Q: The target is nucleoside-diphosphate kinase from Hyphomicrobiales.

Target sequence: MSTEIQRTFLLLKPDAILRALIGVILNEFEQKGFRISAMRMLFLNDELLYGLYPFLPERAFHDQVKSSMQCAPCVAFVLEGRNAIKRAFELAGPEKKSEENPAYTIRGKYSMWTGADVIHRAATYEEAETQISMFFGSDICEYQRLDGMFLSETGWRQRA

Starting minibinder: GKSADERLDELLARLEAKKKALRAQGKSDDEVRDELLEIMDEAFPNVDKKDGELLFMVPSVYDIMMAMVEEN

The two are predicted to dock like this:
Amino acid sequence: MSTEIQRTFLLLKPDAILRALIGVILNEFEQKGFRISAMRMLFLNDELLYGLYPFLPERAFHDQVKSSMQCAPCVAFVLEGRNAIKRAFELAGPEKKSEENPAYTIRGKYSMWTGADVIHRAATYEEAETQISMFFGSDICEYQRLDGMFLSETGWRQRA
Amino acid sequence: GKSADERLDELLARLEAKKKALRAQGKSDDEVRDELLEIMDEAFPNVDKKDGELLFMVPSVYDIMMAMVEEN
């Protein structure tokens, strides 16, 4: 079955909060027709940290990841929309060096260098559903954006 | 010494080369991931950090490494 409406998980990392980028980044997704259906600002506890980085415990680099991801709050949020996982992944930018991120992506616009990449996003459906459950449980808001009604007509696309 | 950008380039090249070698040997995603994590352990032995750029770089490198594991 083709799923027209998906949902995905994203997280603004501490560097995005410290650089005051919350509003500009959320706006990028809303302008592309995503519905925000859950959002919270939080310091990551260890359980959530290890949910995002499941192979982190007992690594030599454990303390650096923990320190960087827990030094300021994050903003977790859920986006819904057509092909949401792929579209949000593409808008956020690939997991690559900053100079390899296209200029229209979140990372291309806002990451100053590879070591501060501002955003996490789920790469797969399974990852998205797991992370949504971890951060929000079932506390997801249901509503319809009115502009979705206007964008589904084939005649509009053909005339553009 | 080497700049943070040069160290990053060398590390990413090492991770990519190791992934390709392990794939050529028929290793699984789990086996590739575990080997790449060991390279990260070696690359970041000074987690008490001598310069600030390394503080935030490690989670970004981790994410890039995991993407390498998920790609062929």

A: All structures and binding changes here are computed, not measured.

Q: Would R33L, E53Y and Y62I be a predicted step backward for this binder?

A: Yes, predicted binding worsens greatly, and the starting design remains the current lead. In it, binder R33 rests against target F55, Y62 lies against target Y53 and F61, and E53 has no steady partner. Isoleucine gives up an aromatic ring, which may matter beside those target rings, but the variant has no reliable pose to confirm it.

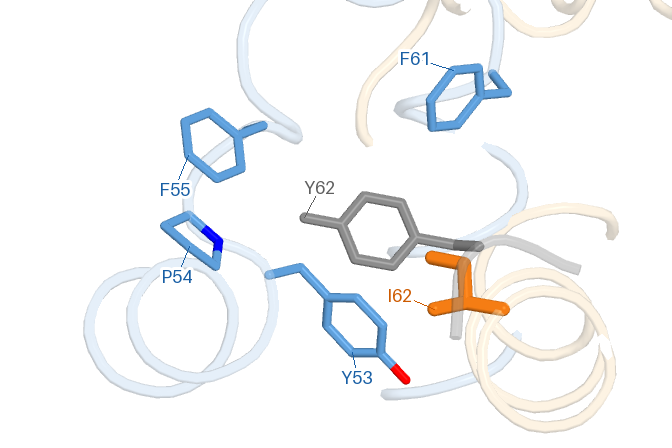
Y62I overlaid on the earlier pose near target Y53, F55 and F61, with the old side chain gray, the new one orange and target residues blue. Only one of the repeated predictions is pictured each time, with dashes for its possible hydrogen bonds; some don't hold up in repeat predictions, and the text doesn't count them.

Q: If we make P45G, E53A and L55V, do we lose predicted affinity?

A: No, we gain it, and this variant becomes the current lead. In binder helix 3, A53 now packs against target W113, while V55 keeps leucine's contact with target Q64. G45 grazes target A60. Binder K49 gains a salt bridge to target D63, although binder M57 lets go of target G115. Smaller side chains may let the surfaces settle together, but no single substitution can take the credit.

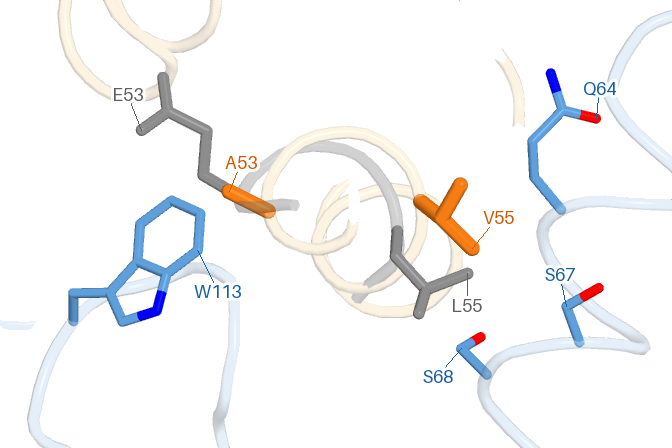
L55V and E53A with target Q64, S67, S68 and W113.

Q: Tighter or looser modelled binding after R33K, D41K and V55Y?

A: Much looser, with no dependable pose. In the current lead, D41 of helix 2 forms a salt bridge with target R59, hydrogen-bonds to the backbone of target A60 and packs against A60 and F61. Lysine would put a positive charge beside that arginine, a plausible problem, though the changes facing target F55 and Q64 could also contribute.

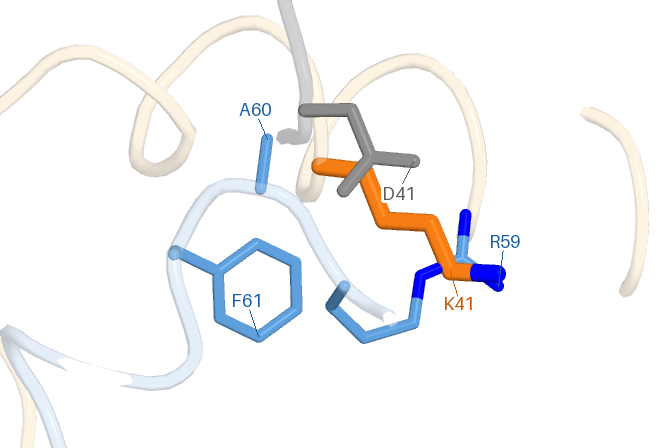
D41K overlaid on the earlier pose beside target R59, A60 and F61.

Q: Would the binder be expected to bind better or worse after D5S, D41R and D63S?

A: Far worse, apparently, and its placement becomes uncertain. Binder D5 only brushes target W113, but D41 pairs with target R59 and binder D63 with target K13. Reversing one charge and removing the other would sacrifice both salt bridges.

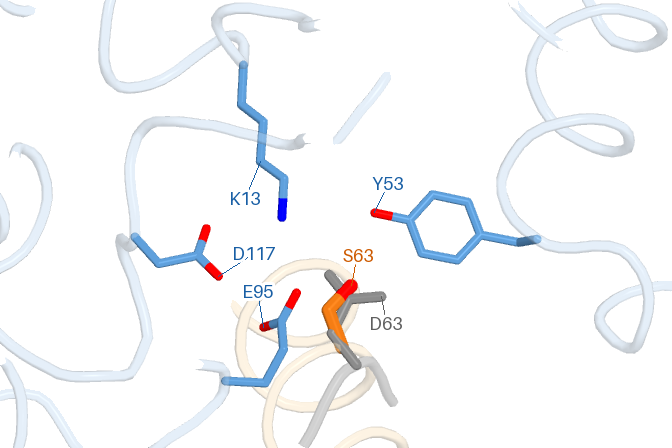
D63S overlaid on the earlier pose among target K13, Y53, E95 and D117.

Q: What is the net predicted effect of altering the current lead with L37K, F44Y and Y62F?

A: A large net loss in binding, without a trustworthy pose. Binder L37 sits against target F55, R59 and F61, where lysine would bring a charge next to two rings and an arginine. Y62F removes the hydroxyl that can hydrogen-bond to the target F55 backbone, and F44Y adds a hydroxyl to a ring touching target F61. Any of these could be costly.

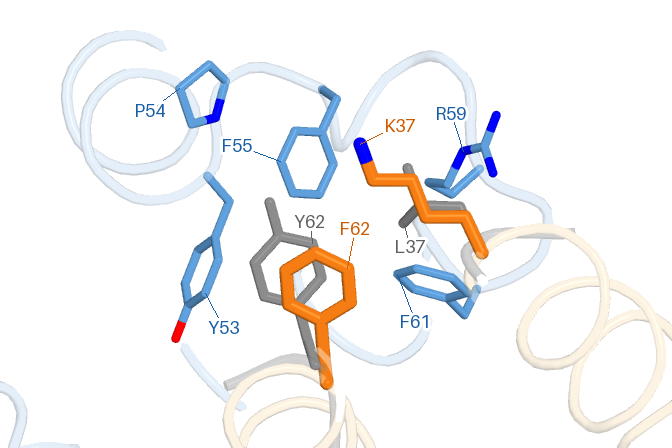
Y62F and L37K with target Y53, F55, R59 and F61.

Q: Is the L37D, F56N, E71L variant predicted to bind more strongly?

A: No, it appears to bind far more weakly, and no convincing pose emerges. Binder L37 loses its hydrophobic side chain again, as does F56, which lies on target S68 and C71. Short polar groups probably cover these surfaces poorly, even with target R59 near the new aspartate. Binder E71 has no stable contact to lose.

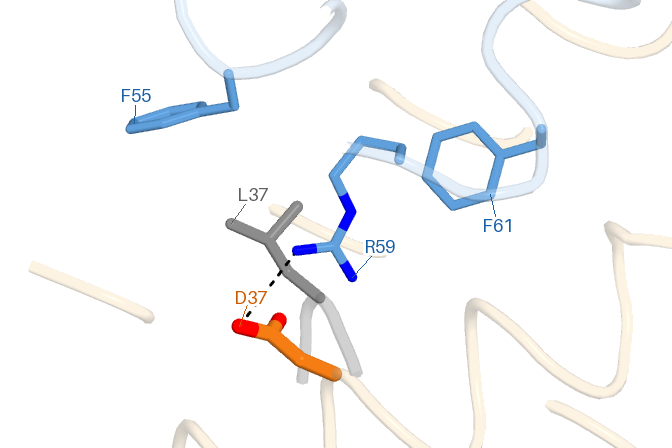
L37D beside target F55, R59 and F61.

Q: Would V55L, P59L and A67G set predicted binding back?

A: Yes, severely. Binder L55 still touches target Q64. However, P59 nestles among target Y53, V65, S68 and M69, and leucine keeps only Y53 and M69. G67 loses alanine's contact with target E95, and the hydrogen bonds from binder S60 to target D117 and binder Y62 to target F55 disappear. The compact proline seems the better fit, and glycine may also loosen helix 3.

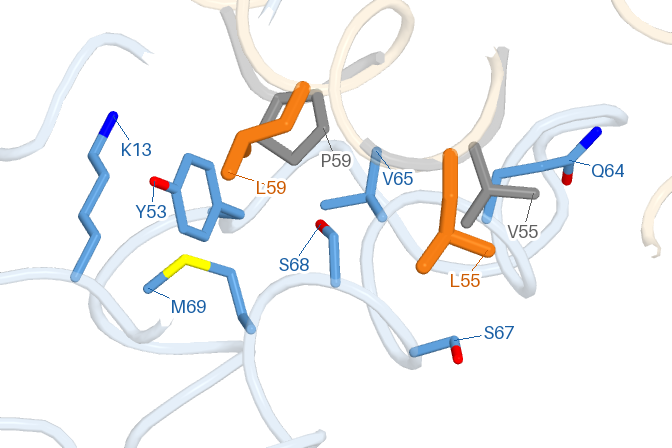
P59L and V55L with target Y53, Q64, V65, S68 and M69.

Q: Do D5K, F44L and K49A cost us affinity in the prediction?

A: No, we gain affinity, and this becomes the current lead. In helix 1, D5 only skimmed target W113, whereas K5 packs against it and forms a salt bridge with target E99. Lysine suits both partners, with a long carbon chain and a positive tip. L44 keeps a backbone hydrogen bond to target Q64 but loses target F61, and A49 gives up the salt bridge to target D63. K5 is an appealing explanation, though its effect is not isolated.

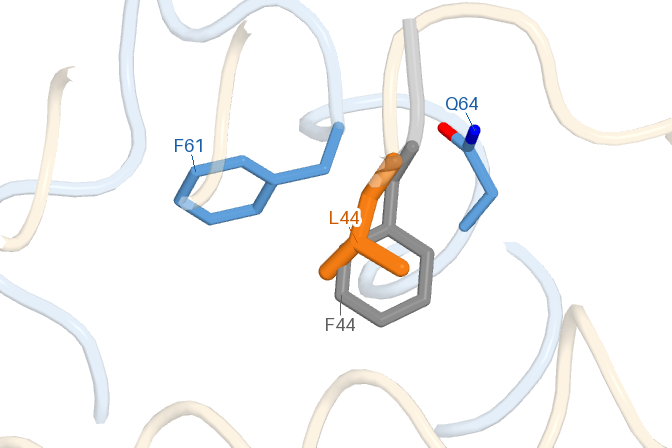
F44L beside target F61 and Q64.

Q: Is binding predicted to be tighter or looser after R33Q, V47L and Y62S?

A: Far looser. Binder Q33 loses arginine's contact with target F55. S62 abandons tyrosine's contacts with target Y53, F55 and F61 and hydrogen-bonds to target E127 instead. Loop residue L47 gains a backbone hydrogen bond to target Q64, but that seems poor compensation for leaving the aromatic patch.

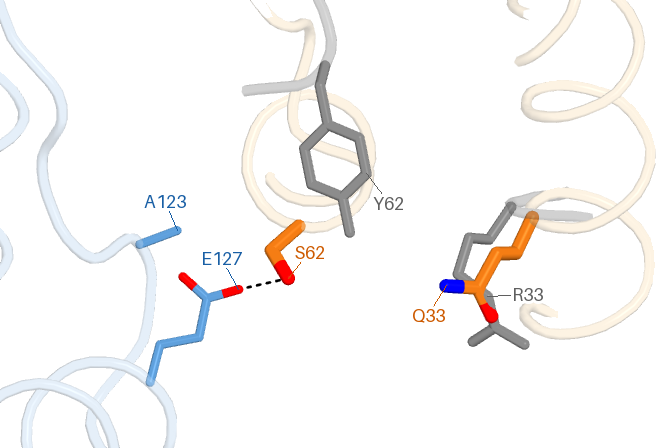
Y62S and R33Q near target A123 and E127, with the old binder overlaid on the new pose.

Q: Should the binder do better or worse after K5F, L8V and Y62F?

A: Much worse, by prediction. Binder F5 keeps target W113 but cannot form the salt bridge to target E99. V8 retains leucine's partners, target W113 and T114. F62 still meets target Y53 and F61, yet loses both the packing and the backbone hydrogen bond at F55. The lost polar links suggest that hydrophobic contact alone is not enough here.

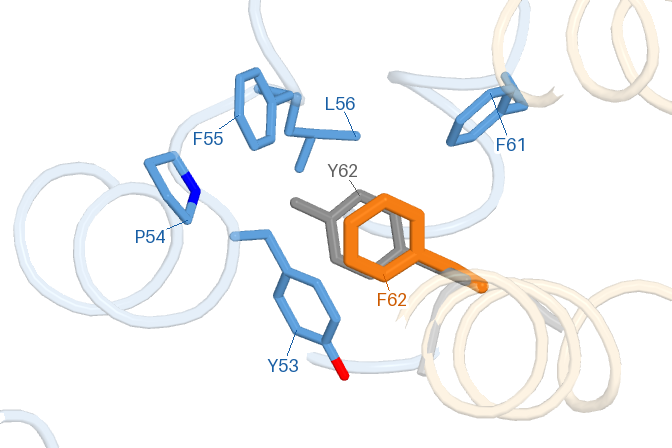
Y62F with target Y53, P54, F55, L56 and F61.

Q: What is the net computed effect of K5H, V55Q and D63F?

A: A heavy loss in binding. Binder H5 hardly reaches target W113 and has no salt bridge to E99. Q55 trades packing on target Q64 for a backbone hydrogen bond to target S68. F63 rests on target Y53 and E95 but forfeits the salt bridge to K13. Binder D63 sits near the acidic target residues E95 and D117, yet relieving that repulsion does not rescue this variant.

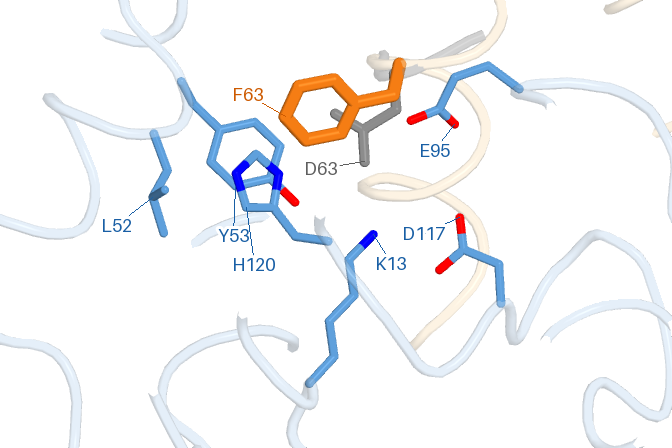
D63F among target K13, Y53, E95 and D117.

Q: Does the prediction have the A4S, D41S, D63P variant binding more strongly?

A: No, far more weakly, with its position unresolved. Binder A4 normally touches target W113, and serine makes that spot more polar. The likelier trouble is losing the aspartates that pair with target R59 and K13, and proline could also distort helix 3.

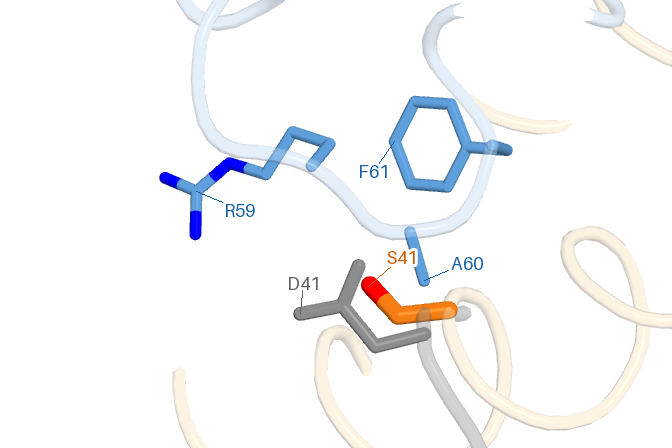
D41S beside target R59, A60 and F61.

Q: Would D41V, A53M and V55Y be a step backward in modelled binding?

A: Yes, a large one. Binder M53 adds target M112 to its W113 contact, and Y55 moves from target Q64 to S67, S68 and C71, making new hydrogen bonds. V41 still packs on target A60 and F61 but loses the R59 salt bridge and A60 hydrogen bond, while binder R33 and L37 leave target F55. Extra contact elsewhere apparently cannot replace the hold of helix 2.

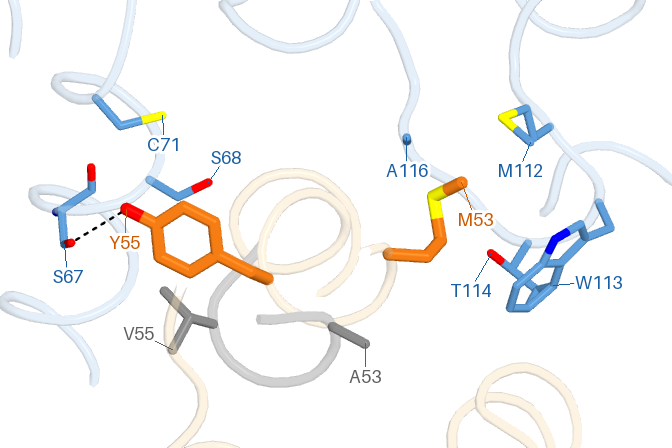
V55Y and A53M with target S67, S68, C71, M112 and W113.

Q: If we make R33E, L37Y and A53R, is affinity expected to fall?

A: Yes, steeply, and the pose is no longer reliable. In the current lead, binder R33 and L37 both touch target F55, and A53 touches target W113. Glutamate is a poorer partner for a ring face than arginine, and the two larger side chains might crowd the interface.

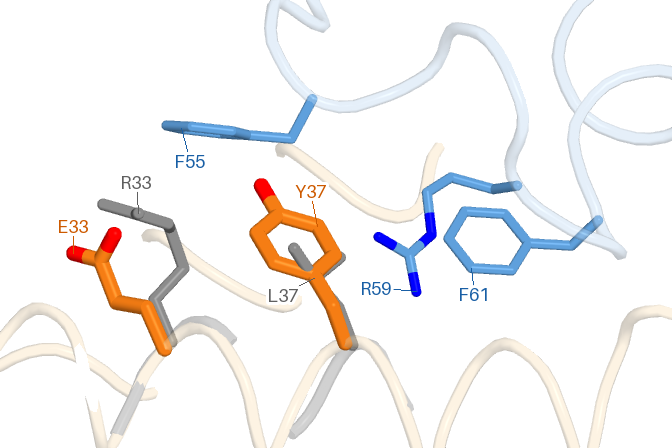
L37Y and R33E overlaid on the earlier pose near target F55, R59 and F61.

Q: Tighter or looser in the prediction after D41V, G45V and D63Y?

A: Considerably looser, with no credible placement. Binder G45 only grazes target A60, so valine's effect there is unclear. Neither V41 nor Y63 can pair with the positive charges of target R59 and K13, which again points toward the missing aspartates.

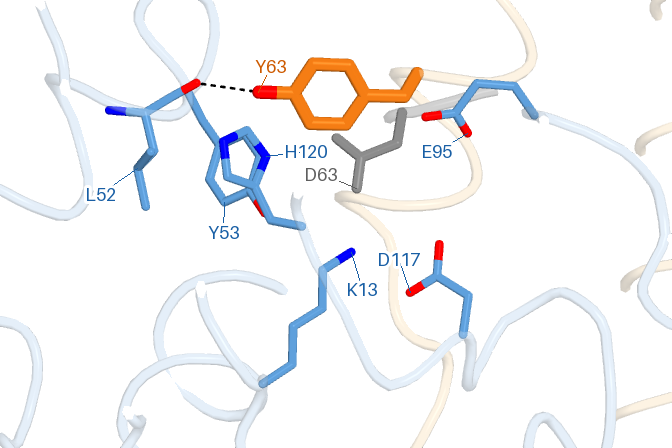
D63Y among target K13, Y53, E95 and D117.

Q: Would predicted binding be better or worse after L8M, L12Y and G45E?

A: Worse, apparently. Binder M8 keeps target T114 but loses W113, Y12 lies on target K97 as leucine did, and E45 just brushes target A60 and Q64. Binder A53 also leaves target W113. Thinner cover of that tryptophan may explain the decline, while the surviving salt bridges may limit it.

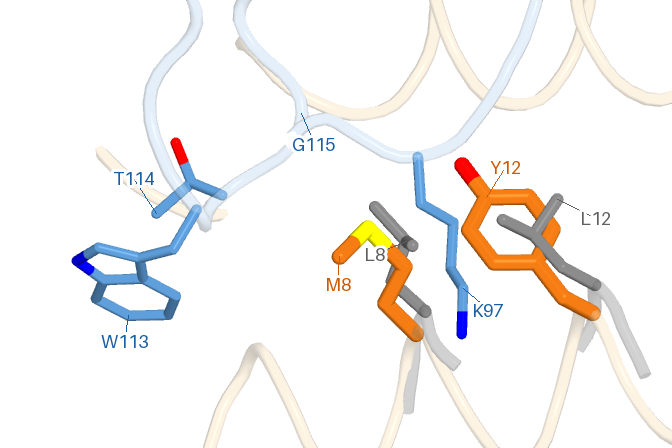
L8M and L12Y with target K97, W113, T114 and G115.

Q: What net effect is predicted for D9Y, D41E and F56Q?

A: A large loss in binding. Binder Y9 swaps a salt bridge with target K97 for packing there and hydrogen bonds to target E99 and T114. E41 keeps the R59 salt bridge but loses the hydrogen bond to the target A60 backbone, so length may matter as well as charge. Q56 replaces packing on target S68 and C71 with a backbone hydrogen bond to S68. Binder K5 also loses its salt bridge, and A4 and A53 lose target W113.

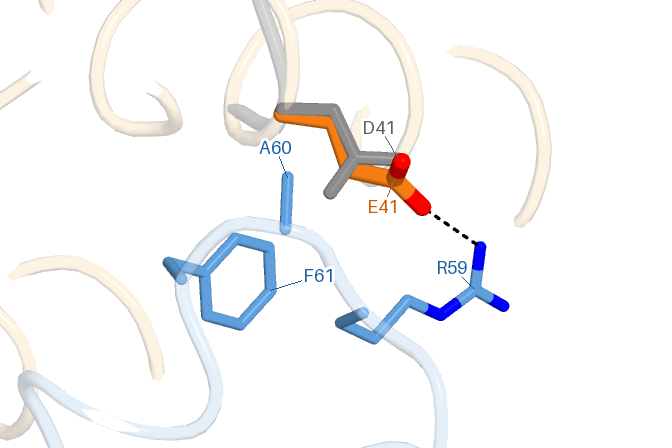
D41E beside target R59, A60 and F61.

Q: Is the L8Y, F56L, S60K variant predicted to bind more strongly?

A: No, it appears to bind more weakly. Binder Y8 shifts from target W113 and T114 to K97, and L56 keeps target S68 but loses C71. K60 turns serine's hydrogen bond with target D117 into a salt bridge, and bonds to the target backbone at M112 and W113 instead of T114. Those links look favorable, but the lost packing may outweigh them.

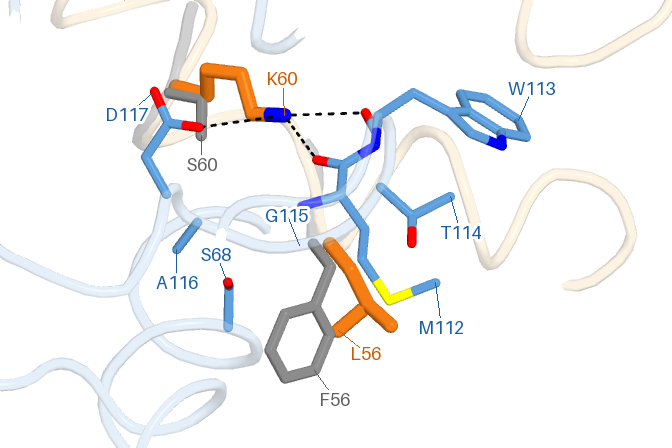
S60K and F56L with target S68, M112, W113, T114 and D117.

Q: Would K5Y, R33K and D63L be a predicted step backward?

A: Yes, binding worsens sharply. Binder Y5 keeps target W113 without the E99 salt bridge, K33 fails to hold target F55, and L63 touches target E95 but cannot pair with K13. Binder Y62 also loses its hydrogen bond to target F55. The damage is probably shared among these sites.

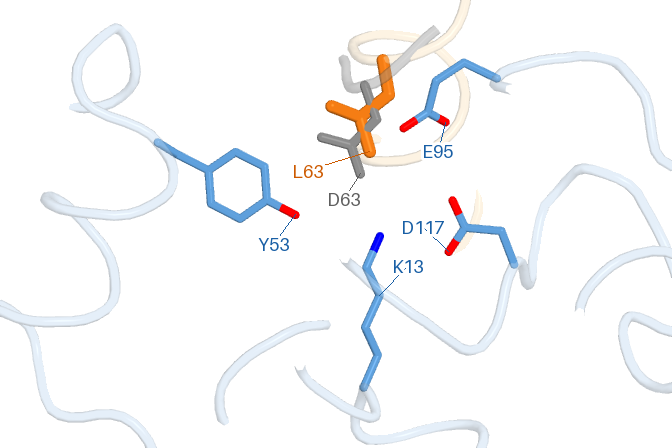
D63L among target K13, Y53, E95 and D117.

Q: Which design is best overall, and what does this target want?

A: The best carries P45G, E53A and L55V from round 2, plus D5K, F44L and K49A from round 8. It has a confidently modelled interface and is predicted to bind far better than the start.

Final sequence: GKSAKERLDELLARLEAKKKALRAQGKSDDEVRDELLEIMDEALGNVDAKDGALVFMVPSVYDIMMAMVEEN

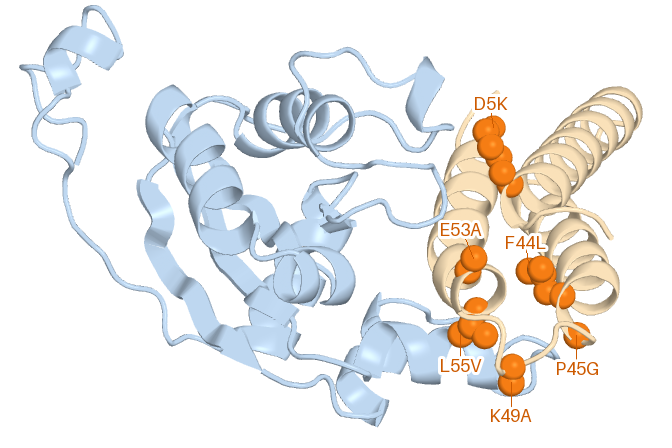
The whole final complex, with the target pale blue, the binder pale orange and side chains that differ from the start as orange spheres.

Because substitutions come in groups, each preference is an inference. The predictions favor aspartate at binder positions 41 and 63, facing target R59 and K13, with K5 and D9 pairing with target E99 and K97. They favor covering the target's aromatic patch of Y53, F55 and F61 with binder R33, L37, M40 and Y62, including that tyrosine's hydroxyl. Binder A4, L8 and A53 supply nonpolar contact with target W113, while compact V55 and P59 and aromatic F56 suit the target helix around Q64 and S68.

The predictions argue against replacing either aspartate at 41 or 63, putting charge at 37, making 56 polar, or enlarging 55 and 59 at the expense of existing contacts.